Side-chain replacements in a nanobody against a bacterial CHC2 zinc finger protein

A phenylalanine on a β-strand marks this binding site, flanked by loops that carry prolines and acidic residues. The target is a bacterial CHC2-type zinc finger domain-containing protein, or possibly one domain of it, and the binder is a nanobody.

Target sequence: MPDTWVTDLTHFLQDGRLHPALPGPAHRLVEHLGAIVAAVTSVEPDDPLGVRCRRRPGRKPCPGPVDGFIDPESHEICWFCVACGDNGFISNWENTLWDCRNAQSEPRH

Starting nanobody: QLQLVESGGGLVQAGGSMRLSCAASRNITRFVTGWHRQAPGKQRELVAKINPFGTDYADSVKGRFTISRDNTKNTVYLQMNSLKVEDTAVYYCAAFYYLTEKTYWGQGTQVTVSS

The predicted pose of the binder on its target:
């Protein structure tokens, strides 16, 4: 049965940077979620995200790639594994260190 | 560039069924896709939309219309059952891409429901 994860990235950040005292499991999780944010905010519609599923059913790595998009109504990133159905929603990703939309658009003061 | 082409419209009697298809020129997995309609003299309205996590329907069509999508064929479908004269409109396929915030539209297909 696939799990649905609801993640608020501010939980992992302090002043816009990774919280310096994150335990190893939390650090690995936020690296995975950050890779999803970076990919979703930068890829062309036909290109793979380049992010692999992190599930290991029976200690075997899931073969699936992760895909995702931004929900235009909630503004959350919706992500899912195409093989095992592991999925989630990421909130508060905008303007984090992983948000790559701004690399194409320079803000003015 | 994304091109959308609708097909399947035509004339049908009230109470009947009709299936619309929308063929996309490229992969639509990351798009929010759906159907809108415009009756003469009225504003275009959302009928149904679909993404990988779910579907949403206008209240006026719930229980009668079903949207589906086959990402391997780049095709969106609208199954319309229990059609009413009020469903008469031009039906447009739409696709929205979040990064560019651009909406792509098809040319439309006429659905006419006669009493």
């Amino acid at each position: 049965m696939p799990d649905t994860w609801v993640t608020d990235l501010t939980h992992f950040l302090q002043d816009g940077r990774l919280h310096p005292a994150l335990p190893g499991p939390a650090h690995r999780l936020v690296e995975h979620l950050g890779a999803i944010v970076a990919a979703v905010t930068s890829v062309e519609p036909d290109d793979p995200l380049g992010v692999r599923c992190r599930r290991r059913p029976g200690r075997k790595p899931c073969p699936g790639p992760v895909d995702g998009f931004i929900d235009p109504e909630s503004h959350e990133i919706c992500w899912f594994c195409v093989a095992c159905g592991d999925n989630g929603f990421i909130s508060n990703w905008e303007n984090t260190l992983w948000d790559c939309r701004n690399a194409q658009s320079e803000p003015r003061h | 560039q994304l091109q959308l082409v609708e097909s399947g419209g035509g004339l049908v009697q009230a109470g009947g069924s009709m299936r619309l298809s929308c063929a996309a020129s490229r992969n639509i997995t990351r798009f929010v896709t759906g159907w809108h309609r415009q009756a003469p003299g009225k504003q275009r309205e959302l009928v149904a939309k679909i993404n990988p996590f779910g579907t949403d329907y206008a209240d006026s069509v719930k229980g009668r219309f079903t949207i589906s999508r086959d990402n391997t064929k780049n095709t969106v479908y609208l199954q319309m059952n229990s059609l009413k004269v009020e469903d008469t409109a031009v039906y447009y396929c739409a696709a929205f891409y979040y990064l560019t915030e651009k909406t792509y539209w098809g040319q439309g297909t006429q659905v006419t429901v006669s009493s």

All structures and outcomes here are computed predictions, and none has been checked by experiment. Residues are numbered sequentially along each chain, with no antibody numbering scheme. Each variant is made from, and compared with, the best design so far, called the baseline.

1. What happens when Phe53Ile in CDR2 is combined with Tyr97Leu in CDR3? The variant ranks lower than the starting design. In the baseline, the nanobody's Phe53 lies on a strand surface that includes target Phe69, Phe80 and Phe89, while its Tyr97 rests on target Pro45 and hydrogen-bonds to the backbone of Val43. The variant has no reliably modelled position on the target, and the loss of either ring could be responsible.

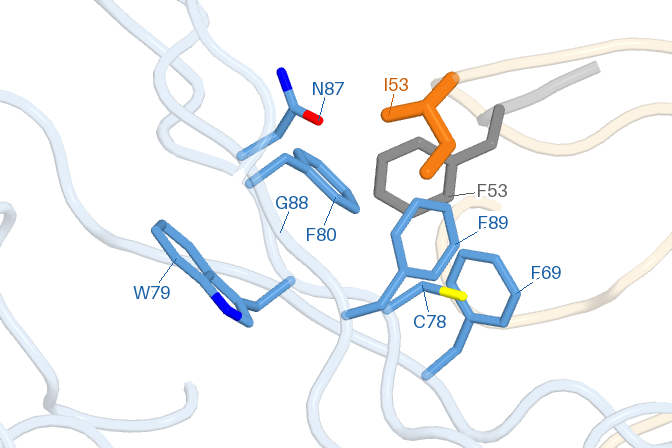
Phe53Ile, with the old side chain in gray, the new one in orange and target residues, including Phe69, Phe80 and Phe89, in blue. Dashes in these pictures mark polar contacts in a single prediction; the text goes by what most predictions agree on, which may be fewer bonds.

2. How does Phe96Tyr in CDR3 fare? It underperforms in silico. Phe96 sits against Pro72 in a target loop, and with tyrosine the arrangement of the complex becomes uncertain. The only addition is a hydroxyl, which may lack room or a hydrogen-bond partner.

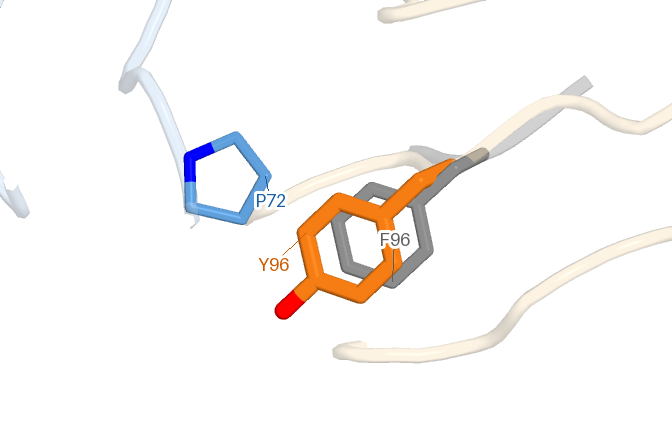
Phe96Tyr beside target Pro72.

3. What does Phe31Tyr do in CDR1? Predicted affinity is higher, and this variant becomes the baseline. Both rings lie against target Pro45, so the differences appear elsewhere. Nanobody Arg26, Arg30 and Tyr98 gain packing with target Asp46, Leu49 and Pro72, respectively. Meanwhile, Tyr97 loses its hydrogen bond to target Val43, and Tyr98 loses both its hydrogen bond and its packing with Val40. The loops may settle differently, but this exchange does not clearly explain the gain.

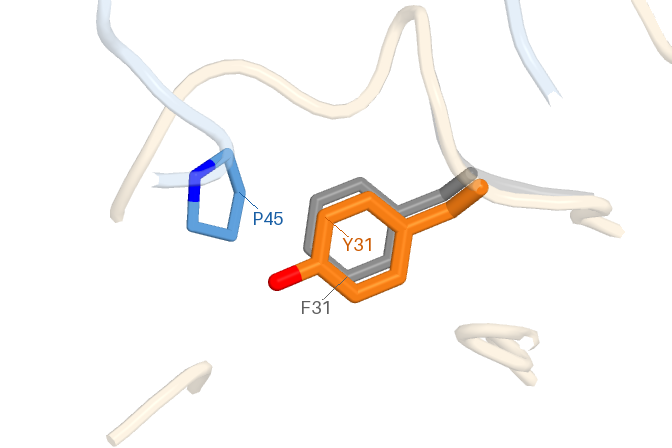
Phe31Tyr beside target Pro45.

4. Where does Arg30Gly, also in CDR1, rank? It ranks far lower than the baseline. Arg30 forms a salt bridge with target Asp67, touches Leu49 and hydrogen-bonds to the backbone of Glu44, Pro45 and Asp47. With glycine, no dependable complex emerges. Arginine offers both positive charge and several hydrogen-bond donors, which probably makes it an anchor for this acidic loop.

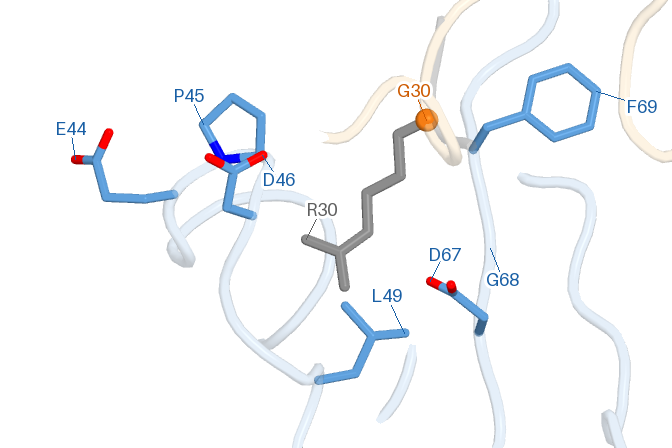
Arg30Gly laid onto the earlier design's pose, with target residues including Glu44, Pro45, Leu49 and Asp67.

5. What is the effect of Arg26Tyr at the start of CDR1? Predicted affinity is much lower. Arg26 lies against target Asp46 and forms a salt bridge with it, whereas the tyrosine variant cannot be placed with confidence. A neutral ring cannot reproduce the charge pair, which is the likely cost.

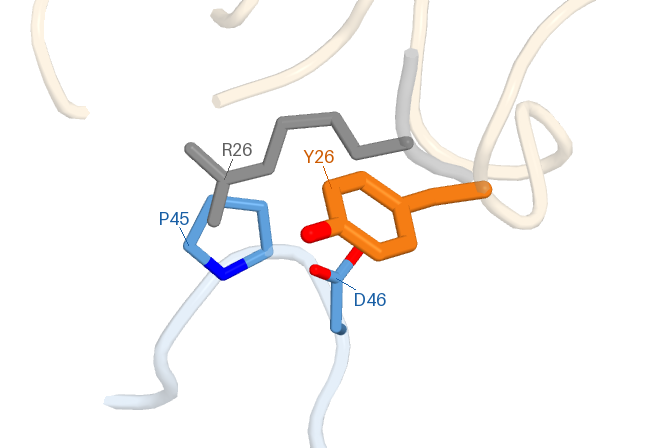
Arg26Tyr near target Pro45 and Asp46.

6. How do Phe53Met and Gly54Ser act together in CDR2? The variant ranks about level with the baseline, and neither replacement is kept. Methionine retains the ring's contacts with target Phe69, Asn87 and Phe89 but gives up Cys78, Trp79 and Phe80. Position 54 makes no consistent contact in either form, and nanobody Arg30 gains one with target Phe69. A flexible nonpolar chain seems an adequate stand-in for the ring, at least alongside Ser54.

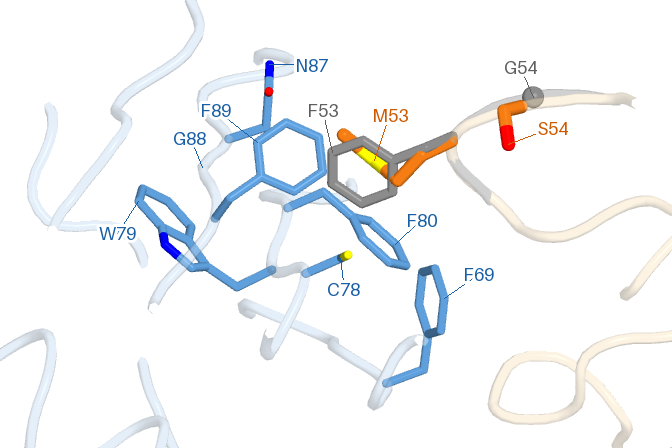
The Phe53Met and Gly54Ser variant, with target residues including Phe69, Phe80, Asn87 and Phe89.

7. What comes of Val32Tyr in CDR1? It underperforms in silico by a wide margin. The compact valine touches target Pro72, and with tyrosine the prediction settles on no clear binding mode. The large, rigid ring may not fit the available space.

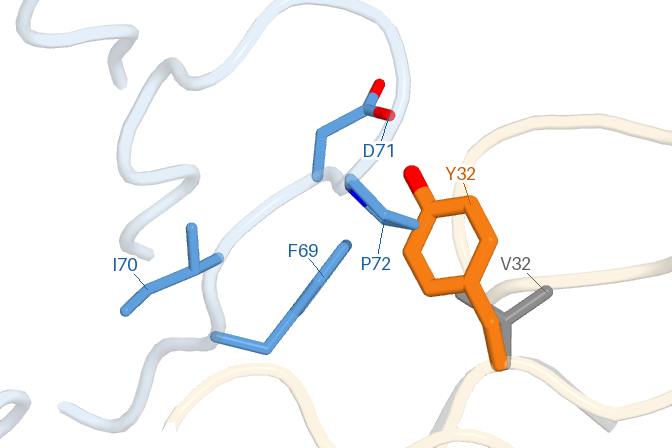
Val32Tyr with target Phe69, Ile70, Asp71 and Pro72.

8. What comes of Val32Gln at the same position? This variant ranks far higher and becomes the baseline. Glutamine keeps the contact with target Pro72 and also reaches Phe69, while nanobody Arg30 gains packing against target Pro45. Its longer, flexible chain plausibly spans the gap between the target's loop and strand without the bulk of a ring. The modelled gain is in packing, with no hydrogen bond from the amide to the target.

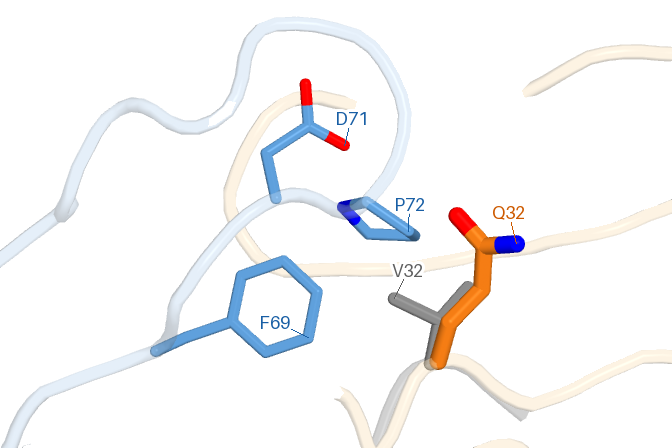
Val32Gln with target Phe69, Asp71 and Pro72.

9. How does the design respond to Phe96Val in CDR3? Its predicted affinity is far lower. The baseline holds Phe96 against target Pro72, while the valine variant has no trustworthy docked position. Aromatic faces pack well on proline rings, and valine is probably too short to do the same. Since tyrosine also ranks lower here, the fit seems specific to phenylalanine among the residues tried.

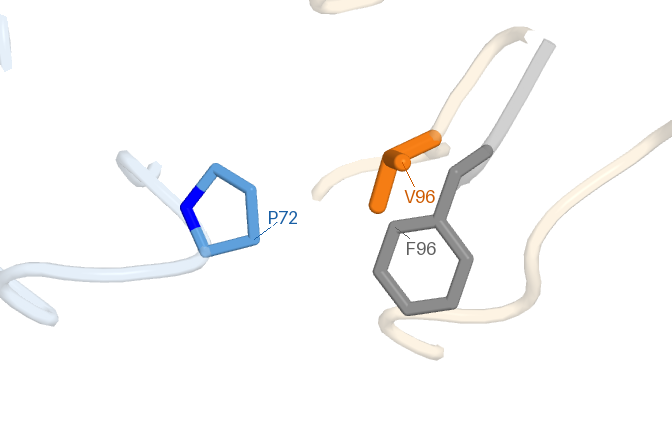
Phe96Val beside target Pro72.

10. What does Lys49Tyr in CDR2 change? The design ranks lower. The lysine's salt bridge with target Glu73 becomes a hydrogen bond from tyrosine, and a hydrogen bond between nanobody Tyr98 and target His75 disappears. Glu73 appears better served by a positive charge than by a neutral donor, although the loss in CDR3 may contribute too.

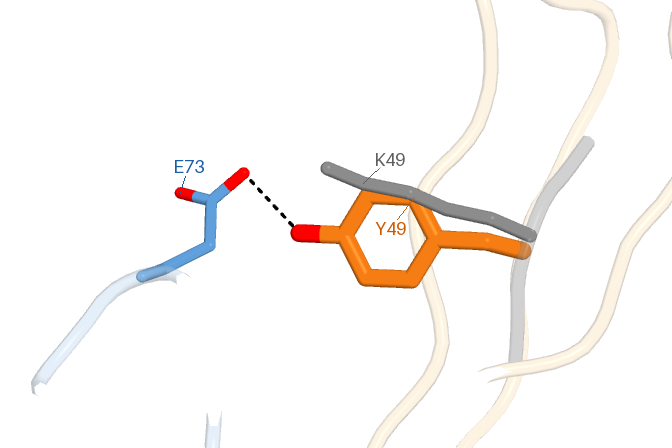
Lys49Tyr beside target Glu73.

11. Where does Gln32Phe in CDR1 leave the design? It ranks much lower than the baseline. Glutamine touches both Phe69 and Pro72 of the target, whereas phenylalanine leaves the complex poorly defined. Both aromatic residues tried at position 32 fare badly, which suggests room for a small or slender side chain but not for a broad ring.

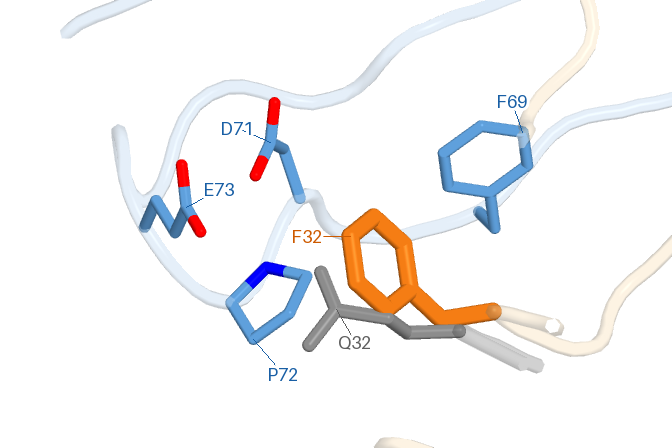
Gln32Phe with target Phe69, Asp71, Pro72 and Glu73.

12. How does Tyr98Leu in CDR3 compare with the baseline? It underperforms in silico. In this baseline, Tyr98 nestles among target Ile70, Asp71, Pro72, His75 and Trp93 and hydrogen-bonds to His75. Leucine keeps only Ile70 and Pro72. This partly polar patch seems to reward the reach of the ring together with its hydroxyl, though the replacement does not separate the two.

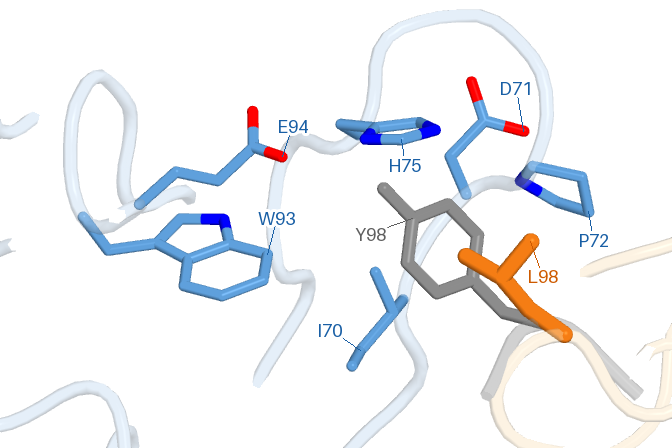
Tyr98Leu with target residues including Ile70, Pro72, His75 and Trp93.

13. What follows from pairing Ile28Leu in CDR1 with Thr55Ala in CDR2? The variant outperforms the baseline in silico, and both replacements are carried forward. Neither position touches the target consistently, before or after, so the contacts do not explain the result. An effect on loop shape is possible, and neither replacement can be credited alone.

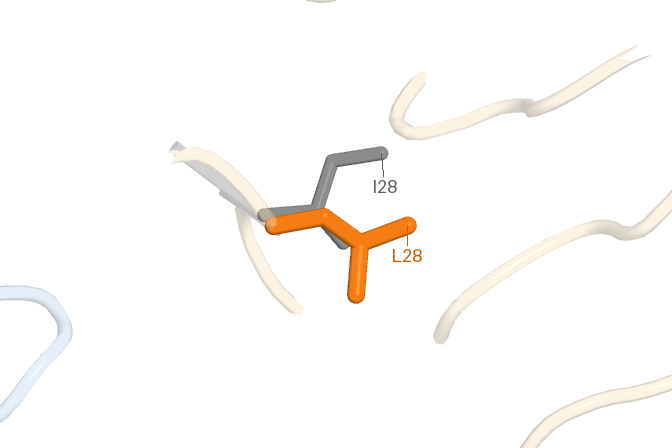
Ile28Leu, with no target residue close enough to be drawn.

14. What does Tyr97Leu in CDR3 do on its own? Predicted affinity is lower. Leucine still touches target Pro45, as tyrosine does, and nanobody Thr29 gains a contact with target Asp67. Keeping a contact need not preserve its quality: a flat ring probably covers the proline better than a branched aliphatic chain does.

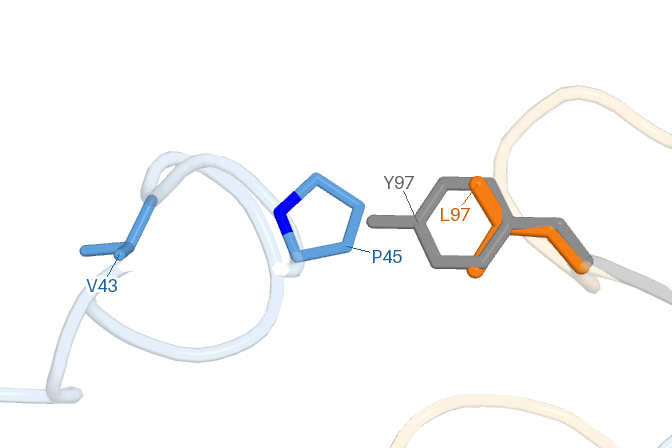
Tyr97Leu near target Val43 and Pro45.

15. How does Phe53Glu in CDR2 turn out? It ranks far lower. In the current baseline, Phe53 covers target Cys78, Phe80, Asn87 and Phe89, and the glutamate variant yields no credible placement. Burying a charge on this largely nonpolar surface is likely to be costly, which would also explain why the methionine variant holds level.

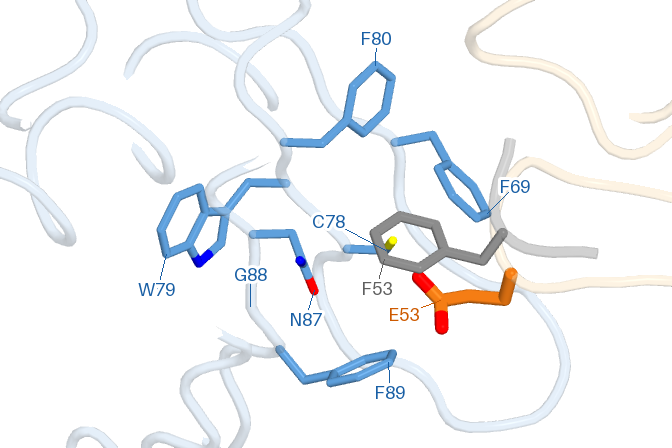
Phe53Glu with target residues including Cys78, Phe80, Asn87 and Phe89.

16. What is the result of Leu99Asp in CDR3? The variant underperforms heavily in silico. Leu99 fits against target Thr41, Ile70 and Arg101, but with aspartate the nanobody's position is unresolved. Although the nearby arginine might seem to invite an acid, the result suggests that nonpolar packing matters more here than a possible charge pair.

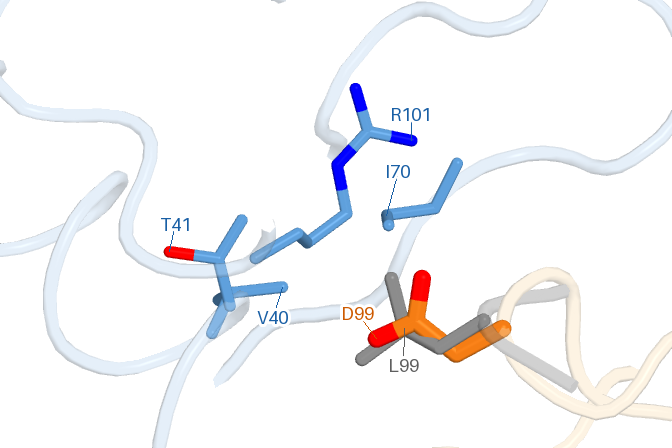
Leu99Asp with target Val40, Thr41, Ile70 and Arg101.

17. What happens with Asn51Ser in CDR2 plus Tyr97Asn in CDR3? Predicted affinity is much lower. In the baseline, Asn51 touches target Phe69 and Tyr97 touches target Pro45. Both side chains become smaller, and the modelled complex is too uncertain to show new contacts. Lost packing at either position, or at both, could account for the drop.

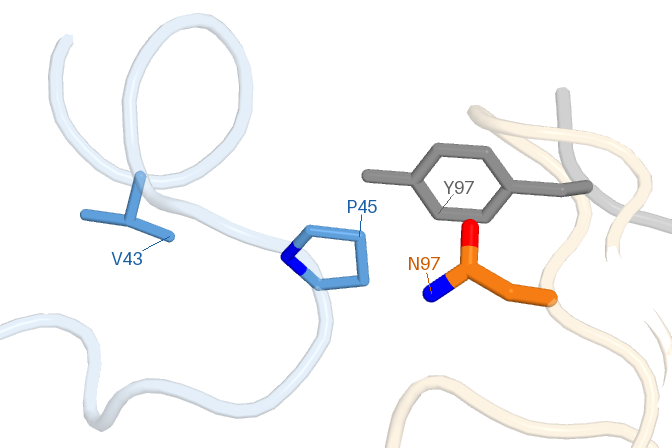
Tyr97Asn near target Val43 and Pro45.

18. How does Tyr31Leu in CDR1 fare? This design ranks far lower than the baseline. Tyr31 rests on target Pro45, as phenylalanine does in the starting design, while leucine gives no reliable binding geometry. The comparison points to an aromatic face as the main requirement at position 31.

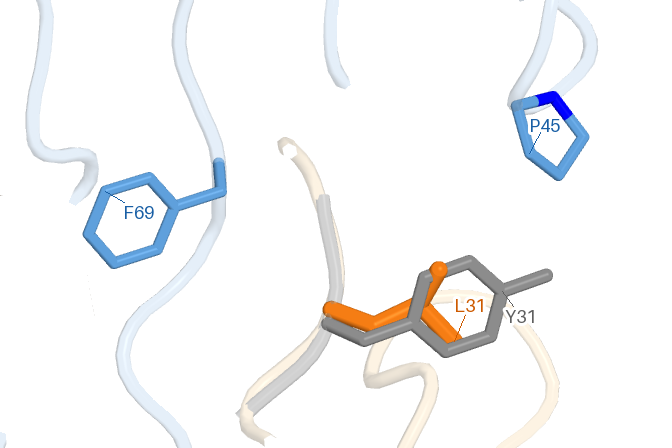
Tyr31Leu with target Pro45 and Phe69.

19. What does Tyr97Asp do in CDR3? It underperforms sharply in silico. Tyr97 lies against target Pro45, and with aspartate the fit to the target is left in doubt. The replacement removes the ring and brings a negative charge toward an already acidic loop, which may be why it costs more than leucine does.

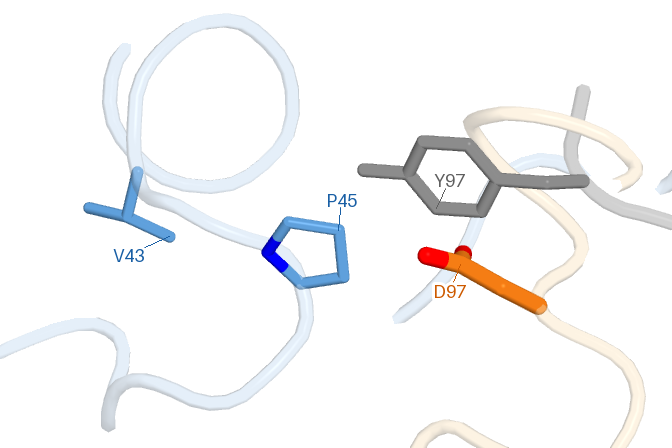
Tyr97Asp near target Val43 and Pro45.

The best design overall is variant 13, which carries Ile28Leu, Phe31Tyr, Val32Gln and Thr55Ala. It ranks far higher than the starting nanobody, and its interface is predicted with confidence.

Final nanobody: QLQLVESGGGLVQAGGSMRLSCAASRNLTRYQTGWHRQAPGKQRELVAKINPFGADYADSVKGRFTISRDNTKNTVYLQMNSLKVEDTAVYYCAAFYYLTEKTYWGQGTQVTVSS

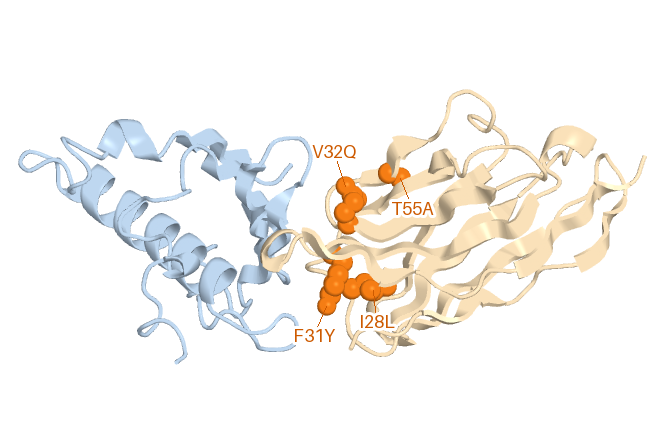
The whole final complex, with the target in pale blue, the nanobody in pale orange and the side chains that differ from the start as orange spheres.

What does this target want from a binder? The predictions favor positive charges opposite its acidic residues: nanobody Arg26 at target Asp46, Lys49 at Glu73, and Arg30 at Asp67, where the arginine also bonds to the neighboring loop backbone. They favor aromatic rings against its prolines, with nanobody Tyr31 and Tyr97 on target Pro45, and Phe96 and Tyr98 on Pro72. In the final model, Tyr98 also hydrogen-bonds to target His75 and Glu94. The choice of ring depends on position, as tyrosine ranks above phenylalanine at 31 and below it at 96.

Between target Phe69 and Pro72, the favored residue is a slender glutamine at nanobody position 32, which gives the largest predicted gain. The strand surface around target Phe80 and Phe89 suits a nonpolar residue at 53, either phenylalanine or perhaps methionine, and the patch by target Thr41 and Ile70 suits leucine at 99. Nanobody Leu28 and Ala55 are favored as a pair, for reasons the contacts do not reveal. The predictions argue against rings at nanobody position 32, acids at 53, 97 or 99, aliphatic substitutes for the rings that face the prolines, and removal of the basic side chains that form salt bridges.